User: The starting design is a nanobody against the head tail joining protein. How does it sit?

Target sequence: MEKSQFDRYTDGVVKICELKEKKSEFGARISATTKNDLDVIYKLNYQKMSKRVEDIEFAKSESFELTQKIKVRKVKGIKTNNVVLIDGKMHSIKHIDDDGNKNLYLYLQGERELG

Starting nanobody: EVQLVESGGGLVQPGGSLRLSCAASGFTFSWYDMSWVRQAPGKGLEWVSYISWFGNTKNYADSVKGRFTISRDNSKNTLYLQMNSLRAEDTASYYCARLGGPYDPETVWGQGTLVTVSS

In silico complex, binder last:
Amino acid sequence: MEKSQFDRYTDGVVKICELKEKKSEFGARISATTKNDLDVIYKLNYQKMSKRVEDIEFAKSESFELTQKIKVRKVKGIKTNNVVLIDGKMHSIKHIDDDGNKNLYLYLQGERELG
Amino acid sequence: EVQLVESGGGLVQPGGSLRLSCAASGFTFSWYDMSWVRQAPGKGLEWVSYISWFGNTKNYADSVKGRFTISRDNSKNTLYLQMNSLRAEDTASYYCARLGGPYDPETVWGQGTLVTVSS
Repeated sequence: MEKSQFDRYTDGVVKICELKEKKSEFGARISATTKNDLDVIYKLNYQKMSKRVEDIEFAKSESFELTQKIKVRKVKGIKTNNVVLIDGKMHSIKHIDDDGNKNLYLYLQGERELG
Repeated sequence: EVQLVESGGGLVQPGGSLRLSCAASGFTFSWYDMSWVRQAPGKGLEWVSYISWFGNTKNYADSVKGRFTISRDNSKNTLYLQMNSLRAEDTASYYCARLGGPYDPETVWGQGTLVTVSS
């Protein structure tokens, strides 16, 4: 009996997005309010990671609430100003940890609906 | 009731500094991007700065880059604008603005706080 090694990324698909250029009534760029405001740059299988003591201490020292920690396959060009979609909910990226091998760990904060 | 209340304005000499605060209440502050917008006497609205819901993205008007710093503290429901190297042309009423969000597309405005830069 064999199990897929990719079971490690079996928690679903995450979309890594950039905000489309959209201007407010006074010319400022604005946050996404619907998925139509986002350009998807990656669709990645992800694994939800358990929060370890180190992660909780990191969140406390940085004064943020770590809502999720996820692992994805290493790709180029993910930045902390990208938007992460999981199950139609938008997340902010606080920190990106490259394990020096084939994984990226995304430390997420915030969770809000898209319309 | 959704409220935004600015404070910290006043009279300052050119080259001086001020820190504006905007206290938010009646909504989930961390769900919304925020901006500072100003209006000089007799002029229209001028966008000053933008900050995303967790501060990952900050943008500034060219006229204030390098002098002004936007920040927020979501644990205190407060938006800030640090204004350094103030100039006479910075004289304006400064408004905190909650930009449209997932449930409320309308911008919400504070009452404004007056900054006067004069020798």

Advisor: CDR2 supplies much of the interface. Its W53 and F54 lie against the target's M90 to S92 and Q109 to R112 stretches, N56 hydrogen-bonds beside them, and Y50 meets the target's helical R29 and I30. In CDR1, W31 and D33 engage target R112 and S31, respectively. CDR3's Y103 rests on target E113, and framework W47 and W109 touch target F26. All structures and binding outcomes here come from computation rather than experiment.

User: What happens in the first round, with F54S?

Advisor: Predicted binding is weaker than for the starting design, which remains the incumbent. The binder's F54 ring covers target S92, Q109 and G110. Serine is small and polar, so it probably leaves that patch uncovered, although the variant has no reliable pose to inspect.

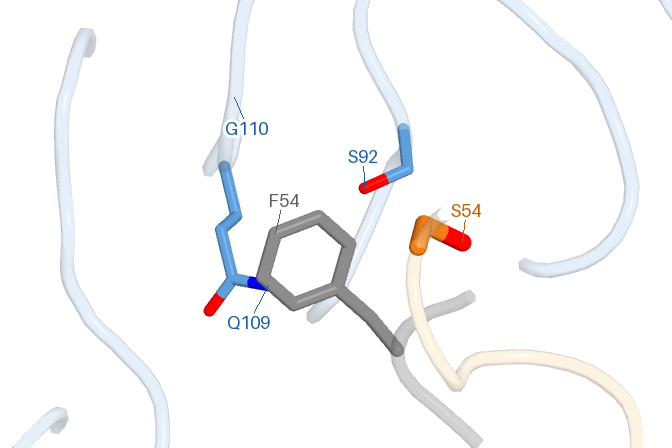
F54S beside target S92, Q109 and G110, with the old side chain gray, the new one orange and target residues blue. Here and below, any dashes link polar atoms that lie close in one sampled model; only those that persist from model to model count as bonds in the text.

User: And alanine at the same position, F54A?

Advisor: It also scores below the incumbent, and its placement is uncertain. Alanine lacks serine's hydroxyl, so added polarity is unlikely to be the whole problem. Both mutations remove the broad ring that lies on target S92, Q109 and G110.

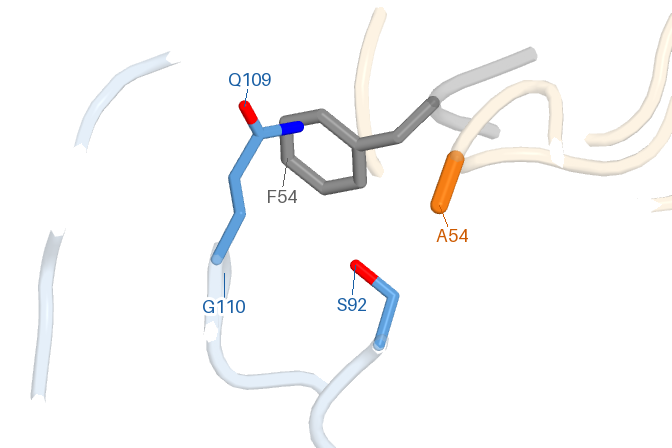
F54A with target S92, Q109 and G110.

User: What does T57N do, further along CDR2?

Advisor: The modelled interface improves, and T57N is carried forward. Threonine only grazes target N81, whereas asparagine hydrogen-bonds to that loop residue's backbone and packs against target L19. Its amide extends further than threonine's hydroxyl, which plausibly brings the backbone within reach.

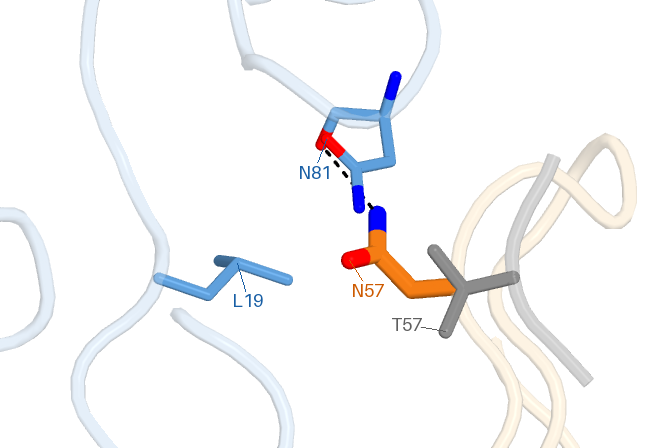
T57N with target L19 and N81.

User: How about D33E in CDR1?

Advisor: Predicted binding is much weaker. In the incumbent, D33 packs against and hydrogen-bonds to target S31, and forms a salt bridge with target R112. Glutamate keeps the charge but yields no dependable pose, suggesting that its extra methylene spoils the spacing.

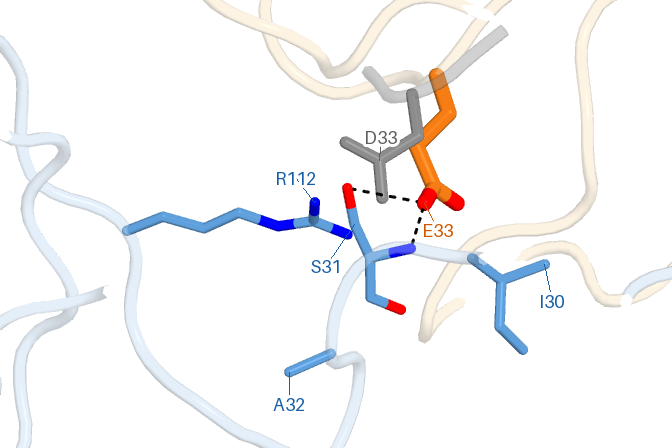
D33E among target I30, S31, A32 and R112.

User: And D33N, which keeps the length?

Advisor: That scores far below the incumbent too, with no trustworthy placement. Asparagine could still hydrogen-bond to target S31, but a neutral amide cannot form a salt bridge with target R112. Together, these rounds suggest that both length and charge matter.

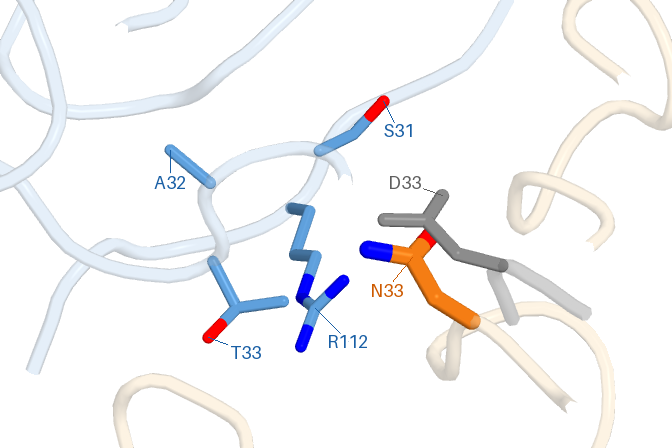
D33N among target S31, A32, T33 and R112.

User: What comes of Y50H in CDR2?

Advisor: The modelled interface deteriorates. Tyrosine lies against target R29, and the smaller histidine touches both R29 and I30. Elsewhere, binder D33 gains a hydrogen bond to the target's S31 backbone and binder W109 meets target F26, while binder N57 loses target L19. These mixed changes do not readily explain the decline.

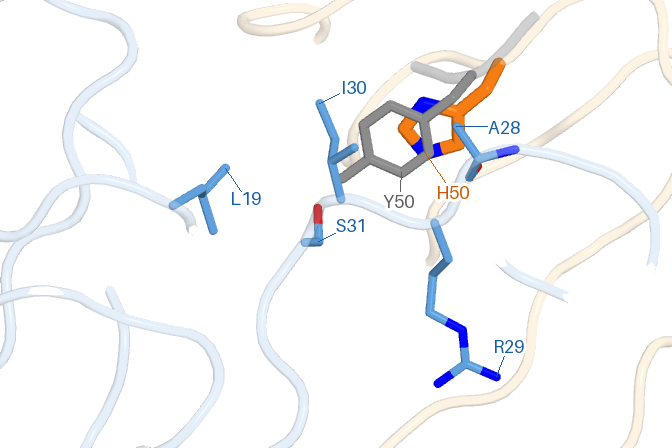
Y50H near target L19 and A28 to S31.

User: What about N57W?

Advisor: Predicted binding is far weaker, so N57 stays. Asparagine fits against target L19 while bonding to the target's N81 backbone. The tryptophan variant cannot be placed reliably; its bulky indole probably cannot reproduce that compact polar contact.

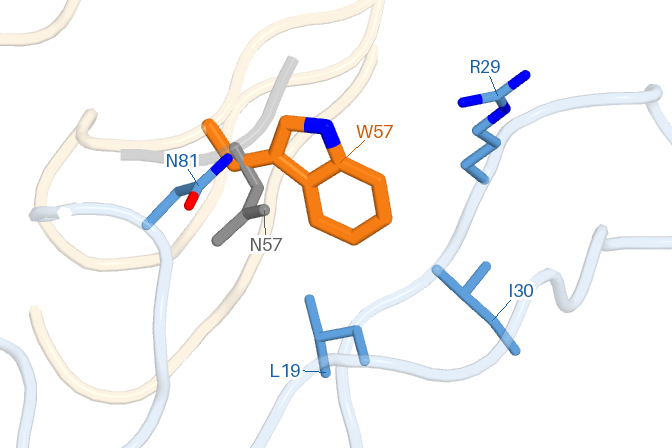
N57W with target L19, R29, I30 and N81.

User: Moving to CDR3, how does Y103F fare?

Advisor: It scores below the incumbent. Either ring packs against target E113, so the contacts leave the difference unexplained. Tyrosine's hydroxyl may simply suit the surroundings of this charged loop better.

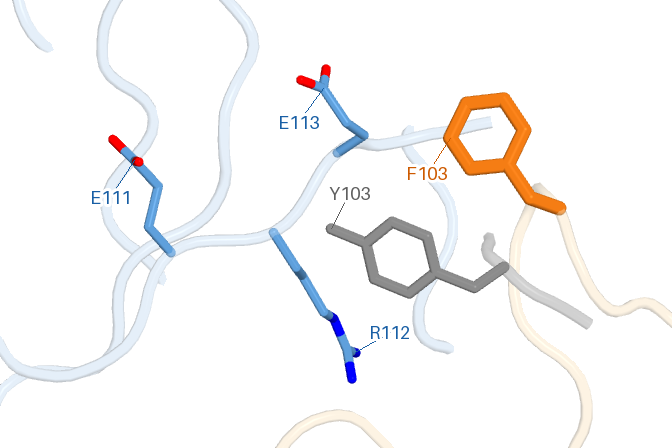
Y103F beside target E111, R112 and E113.

User: What is the effect of W53K in CDR2?

Advisor: The modelled interface deteriorates sharply. Tryptophan spans the target's M90, H91 and S92 strand and its G110, E111 and R112 loop. Lysine gives no convincing pose. A narrow, flexible chain probably cannot cover that surface, and it could bring positive charge near target R112.

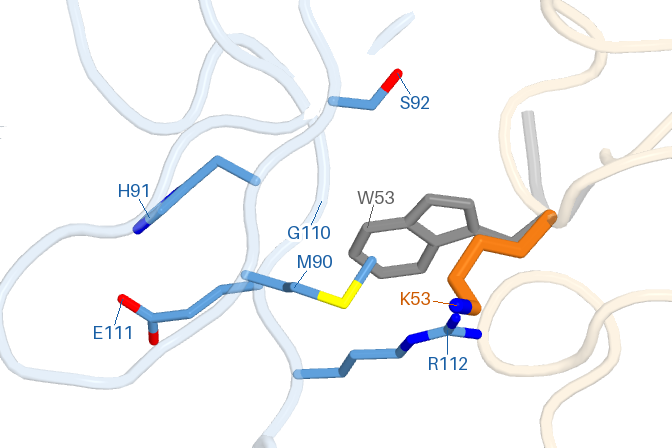
W53K laid onto the earlier design's pose, with target M90 to S92 and G110 to R112.

User: And L99E in CDR3?

Advisor: Predicted binding weakens. Leucine only brushes target R29 and S31, and glutamate is similarly loose against target S24, A28 and I30. Binder D33 and Y50 gain contacts, but binder N57 loses target L19. The carboxylate finds no salt bridge, so it may give up contact with water for little return.

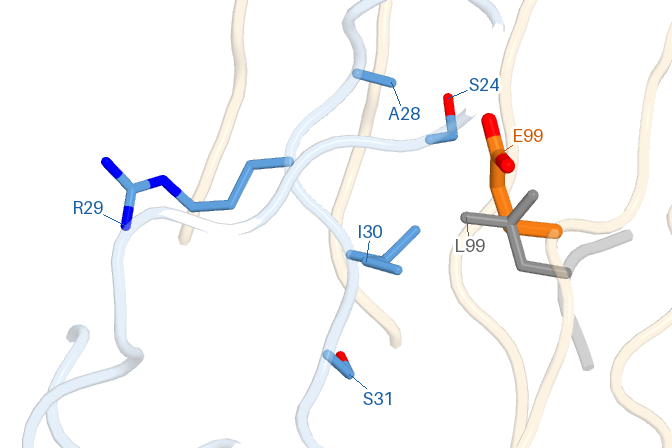
L99E near target S24 and A28 to S31.

User: What does N56A do in CDR2?

Advisor: It falls far below the incumbent and has no settled pose. Binder N56 hydrogen-bonds to target S92 and the backbones of target T80 and I93, while packing against T80 and N81. Alanine's methyl group cannot make those bonds, which likely help fix CDR2 in place.

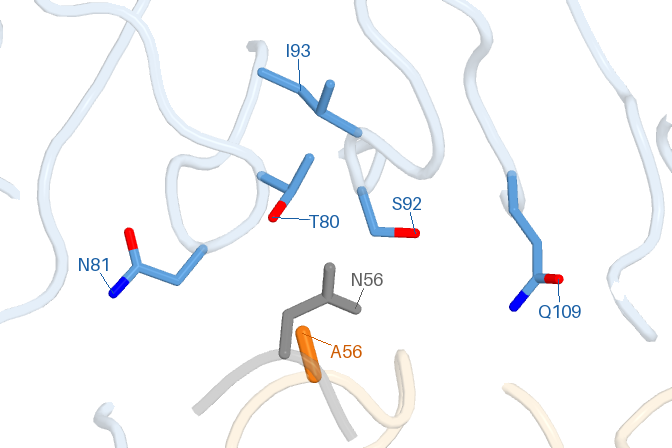
N56A among target T80, N81, S92, I93 and Q109.

User: How does N59F, also in CDR2, compare?

Advisor: Predicted binding is stronger, making T57N+N59F the incumbent. Asparagine hardly reaches target R29, whereas phenylalanine packs against it. Arginine's long chain and flat, charged tip can both suit an aromatic ring. That gain apparently outweighs lost packing between binder D33 and target S31, and between binder W47 and target F26 and G27.

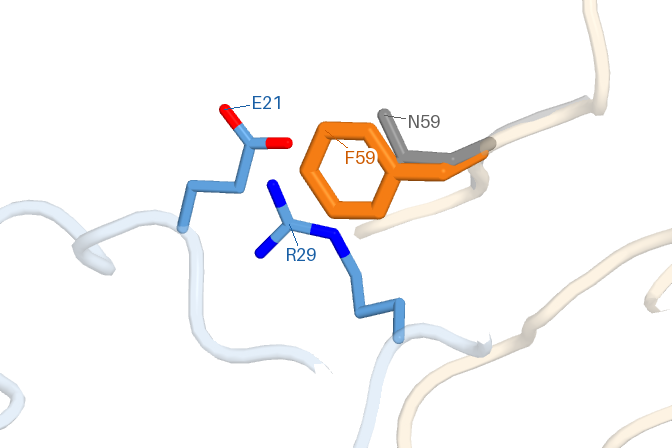
N59F with target E21 and R29.

User: What about W53F, which keeps an aromatic ring?

Advisor: It scores far below the new incumbent. Phenylalanine retains target M90 and R112 but gives up H91, S92, G110 and E111. Binder N56 and Y103 also lose contacts, although binder W47 regains target F26. Taken with W53K, this suggests the site needs the indole's full breadth.

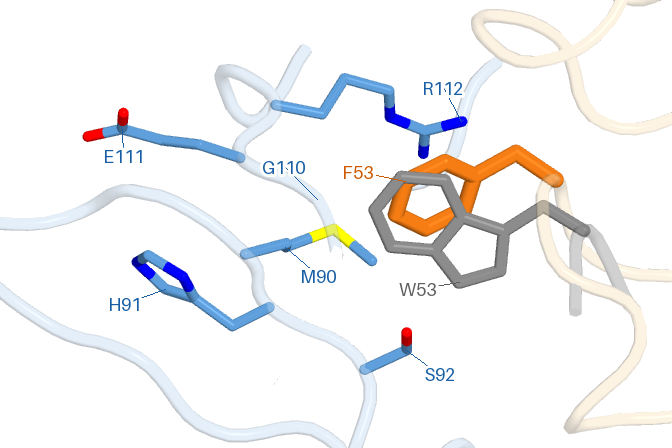
W53F against target M90 to S92 and G110 to R112.

User: And D33Q?

Advisor: Predicted binding drops steeply, and no reliable pose emerges. Aspartate still bonds to target S31 and pairs with target R112. Glutamine is both longer and neutral, combining the apparent drawbacks of glutamate and asparagine.

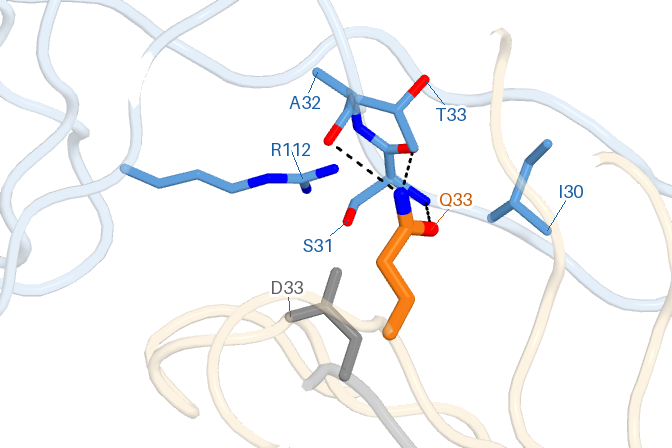
D33Q among target I30 to T33 and R112.

User: What happens with F59I?

Advisor: The modelled interface deteriorates greatly. Isoleucine still touches target R29. Binder Y103 loses its packing on target R112 and its bond to the target's E113 backbone, while binder D33 and P102 gain packing. A flat ring may suit this position better than a branched chain or a small amide, but the contacts alone do not explain so large a drop.

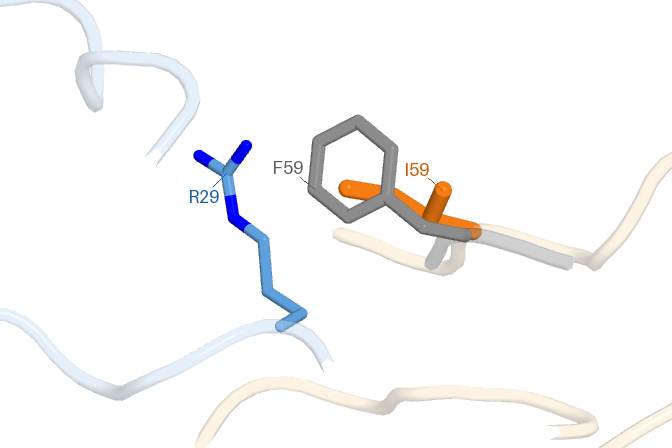
F59I beside target R29.

User: How does G101K in CDR3 turn out?

Advisor: It scores above the incumbent and is kept, giving T57N+N59F+G101K. Glycine skims target T33, and lysine merely skims target A32, with no salt bridge. Binder P102 gains target G115 and binder W47 gains target F26, while binder Y103 loses its target R112 packing and E113 backbone bond. The benefit may be indirect, since replacing flexible glycine can reshape a loop.

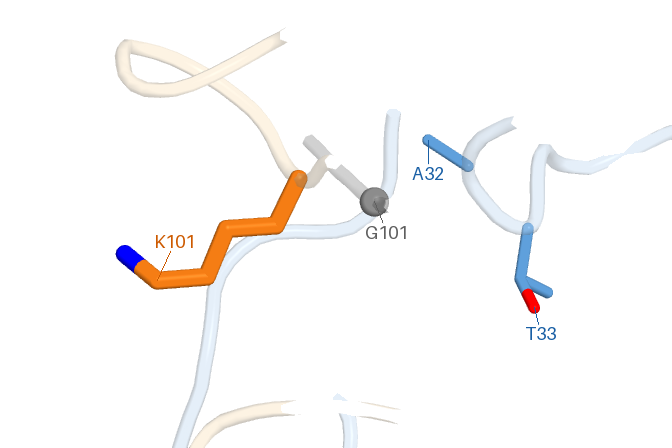
G101K near target A32 and T33.

User: What does F54T do on that background?

Advisor: Predicted binding is much weaker. Threonine keeps packing on target S92 and Q109 and adds hydrogen bonds with target S92 and K94, but loses G110. Binder W53 also comes away from target G110 and E111, and binder W31 loses its bond to target R112. As with serine and alanine, the missing ring seems costly, even with new polar contacts.

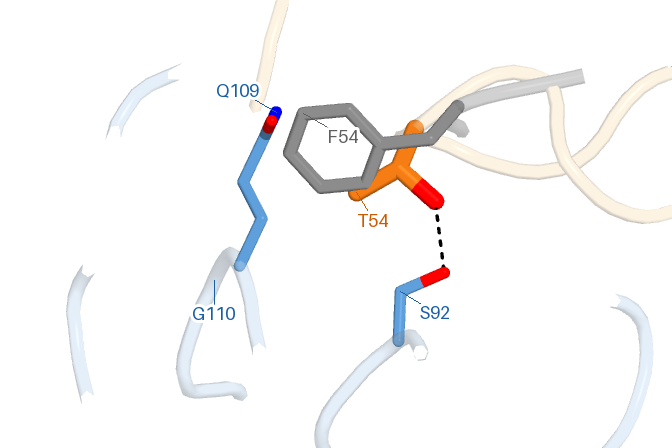
F54T with target S92, Q109 and G110.

User: And W31Y in CDR1?

Advisor: Predicted binding is essentially unchanged, and the incumbent keeps W31. Both residues hydrogen-bond to target R112 through the binder's backbone, which probably explains why exchanging these rings matters little.

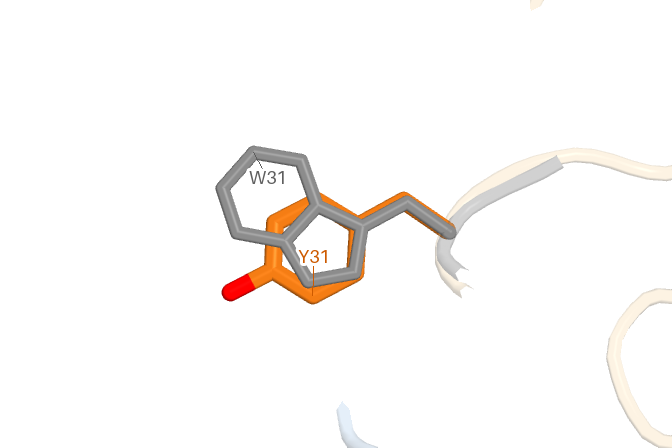
W31Y, with no target residue close enough to be drawn.

User: Which design is best overall, and what does this target want?

Advisor: The best is T57N+N59F+G101K, with far stronger predicted binding than the start and a confidently modelled interface.

Final nanobody: EVQLVESGGGLVQPGGSLRLSCAASGFTFSWYDMSWVRQAPGKGLEWVSYISWFGNNKFYADSVKGRFTISRDNSKNTLYLQMNSLRAEDTASYYCARLGKPYDPETVWGQGTLVTVSS

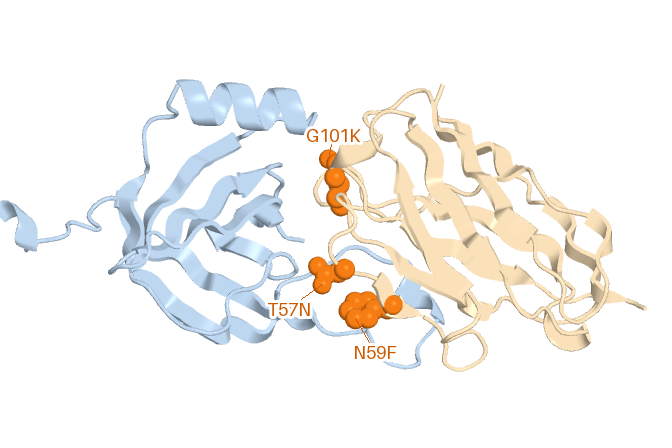
The whole final complex, with the target pale blue, the binder pale orange and the side chains of T57N+N59F+G101K as orange spheres.

Some contacts have shifted in this model. Binder F59 lies on target L19, K20 and E21, so its value need not depend on R29. Binder D33 bonds to target T33 while keeping its salt bridge. Framework V37, L45, W47 and W109 surround target F26, though no round tests them.

The predictions favor a binder anchored by CDR2: tryptophan at 53 and phenylalanine at 54 over the target's M90 to S92 and Q109 to R112 surface, asparagines at 56 and 57 to bond with target backbone, and an aromatic ring at 59. They also favor a short, negative aspartate at binder position 33, facing target R112. Tyrosines at 50 and 103, leucine at 99 and lysine at 101 are preferred in the binder for less evident reasons, while 31 accepts either ring tried. They argue against shrinking the CDR2 aromatics, removing the amide at 56, putting tryptophan at 57, lengthening or neutralizing D33, and placing glutamate at 99.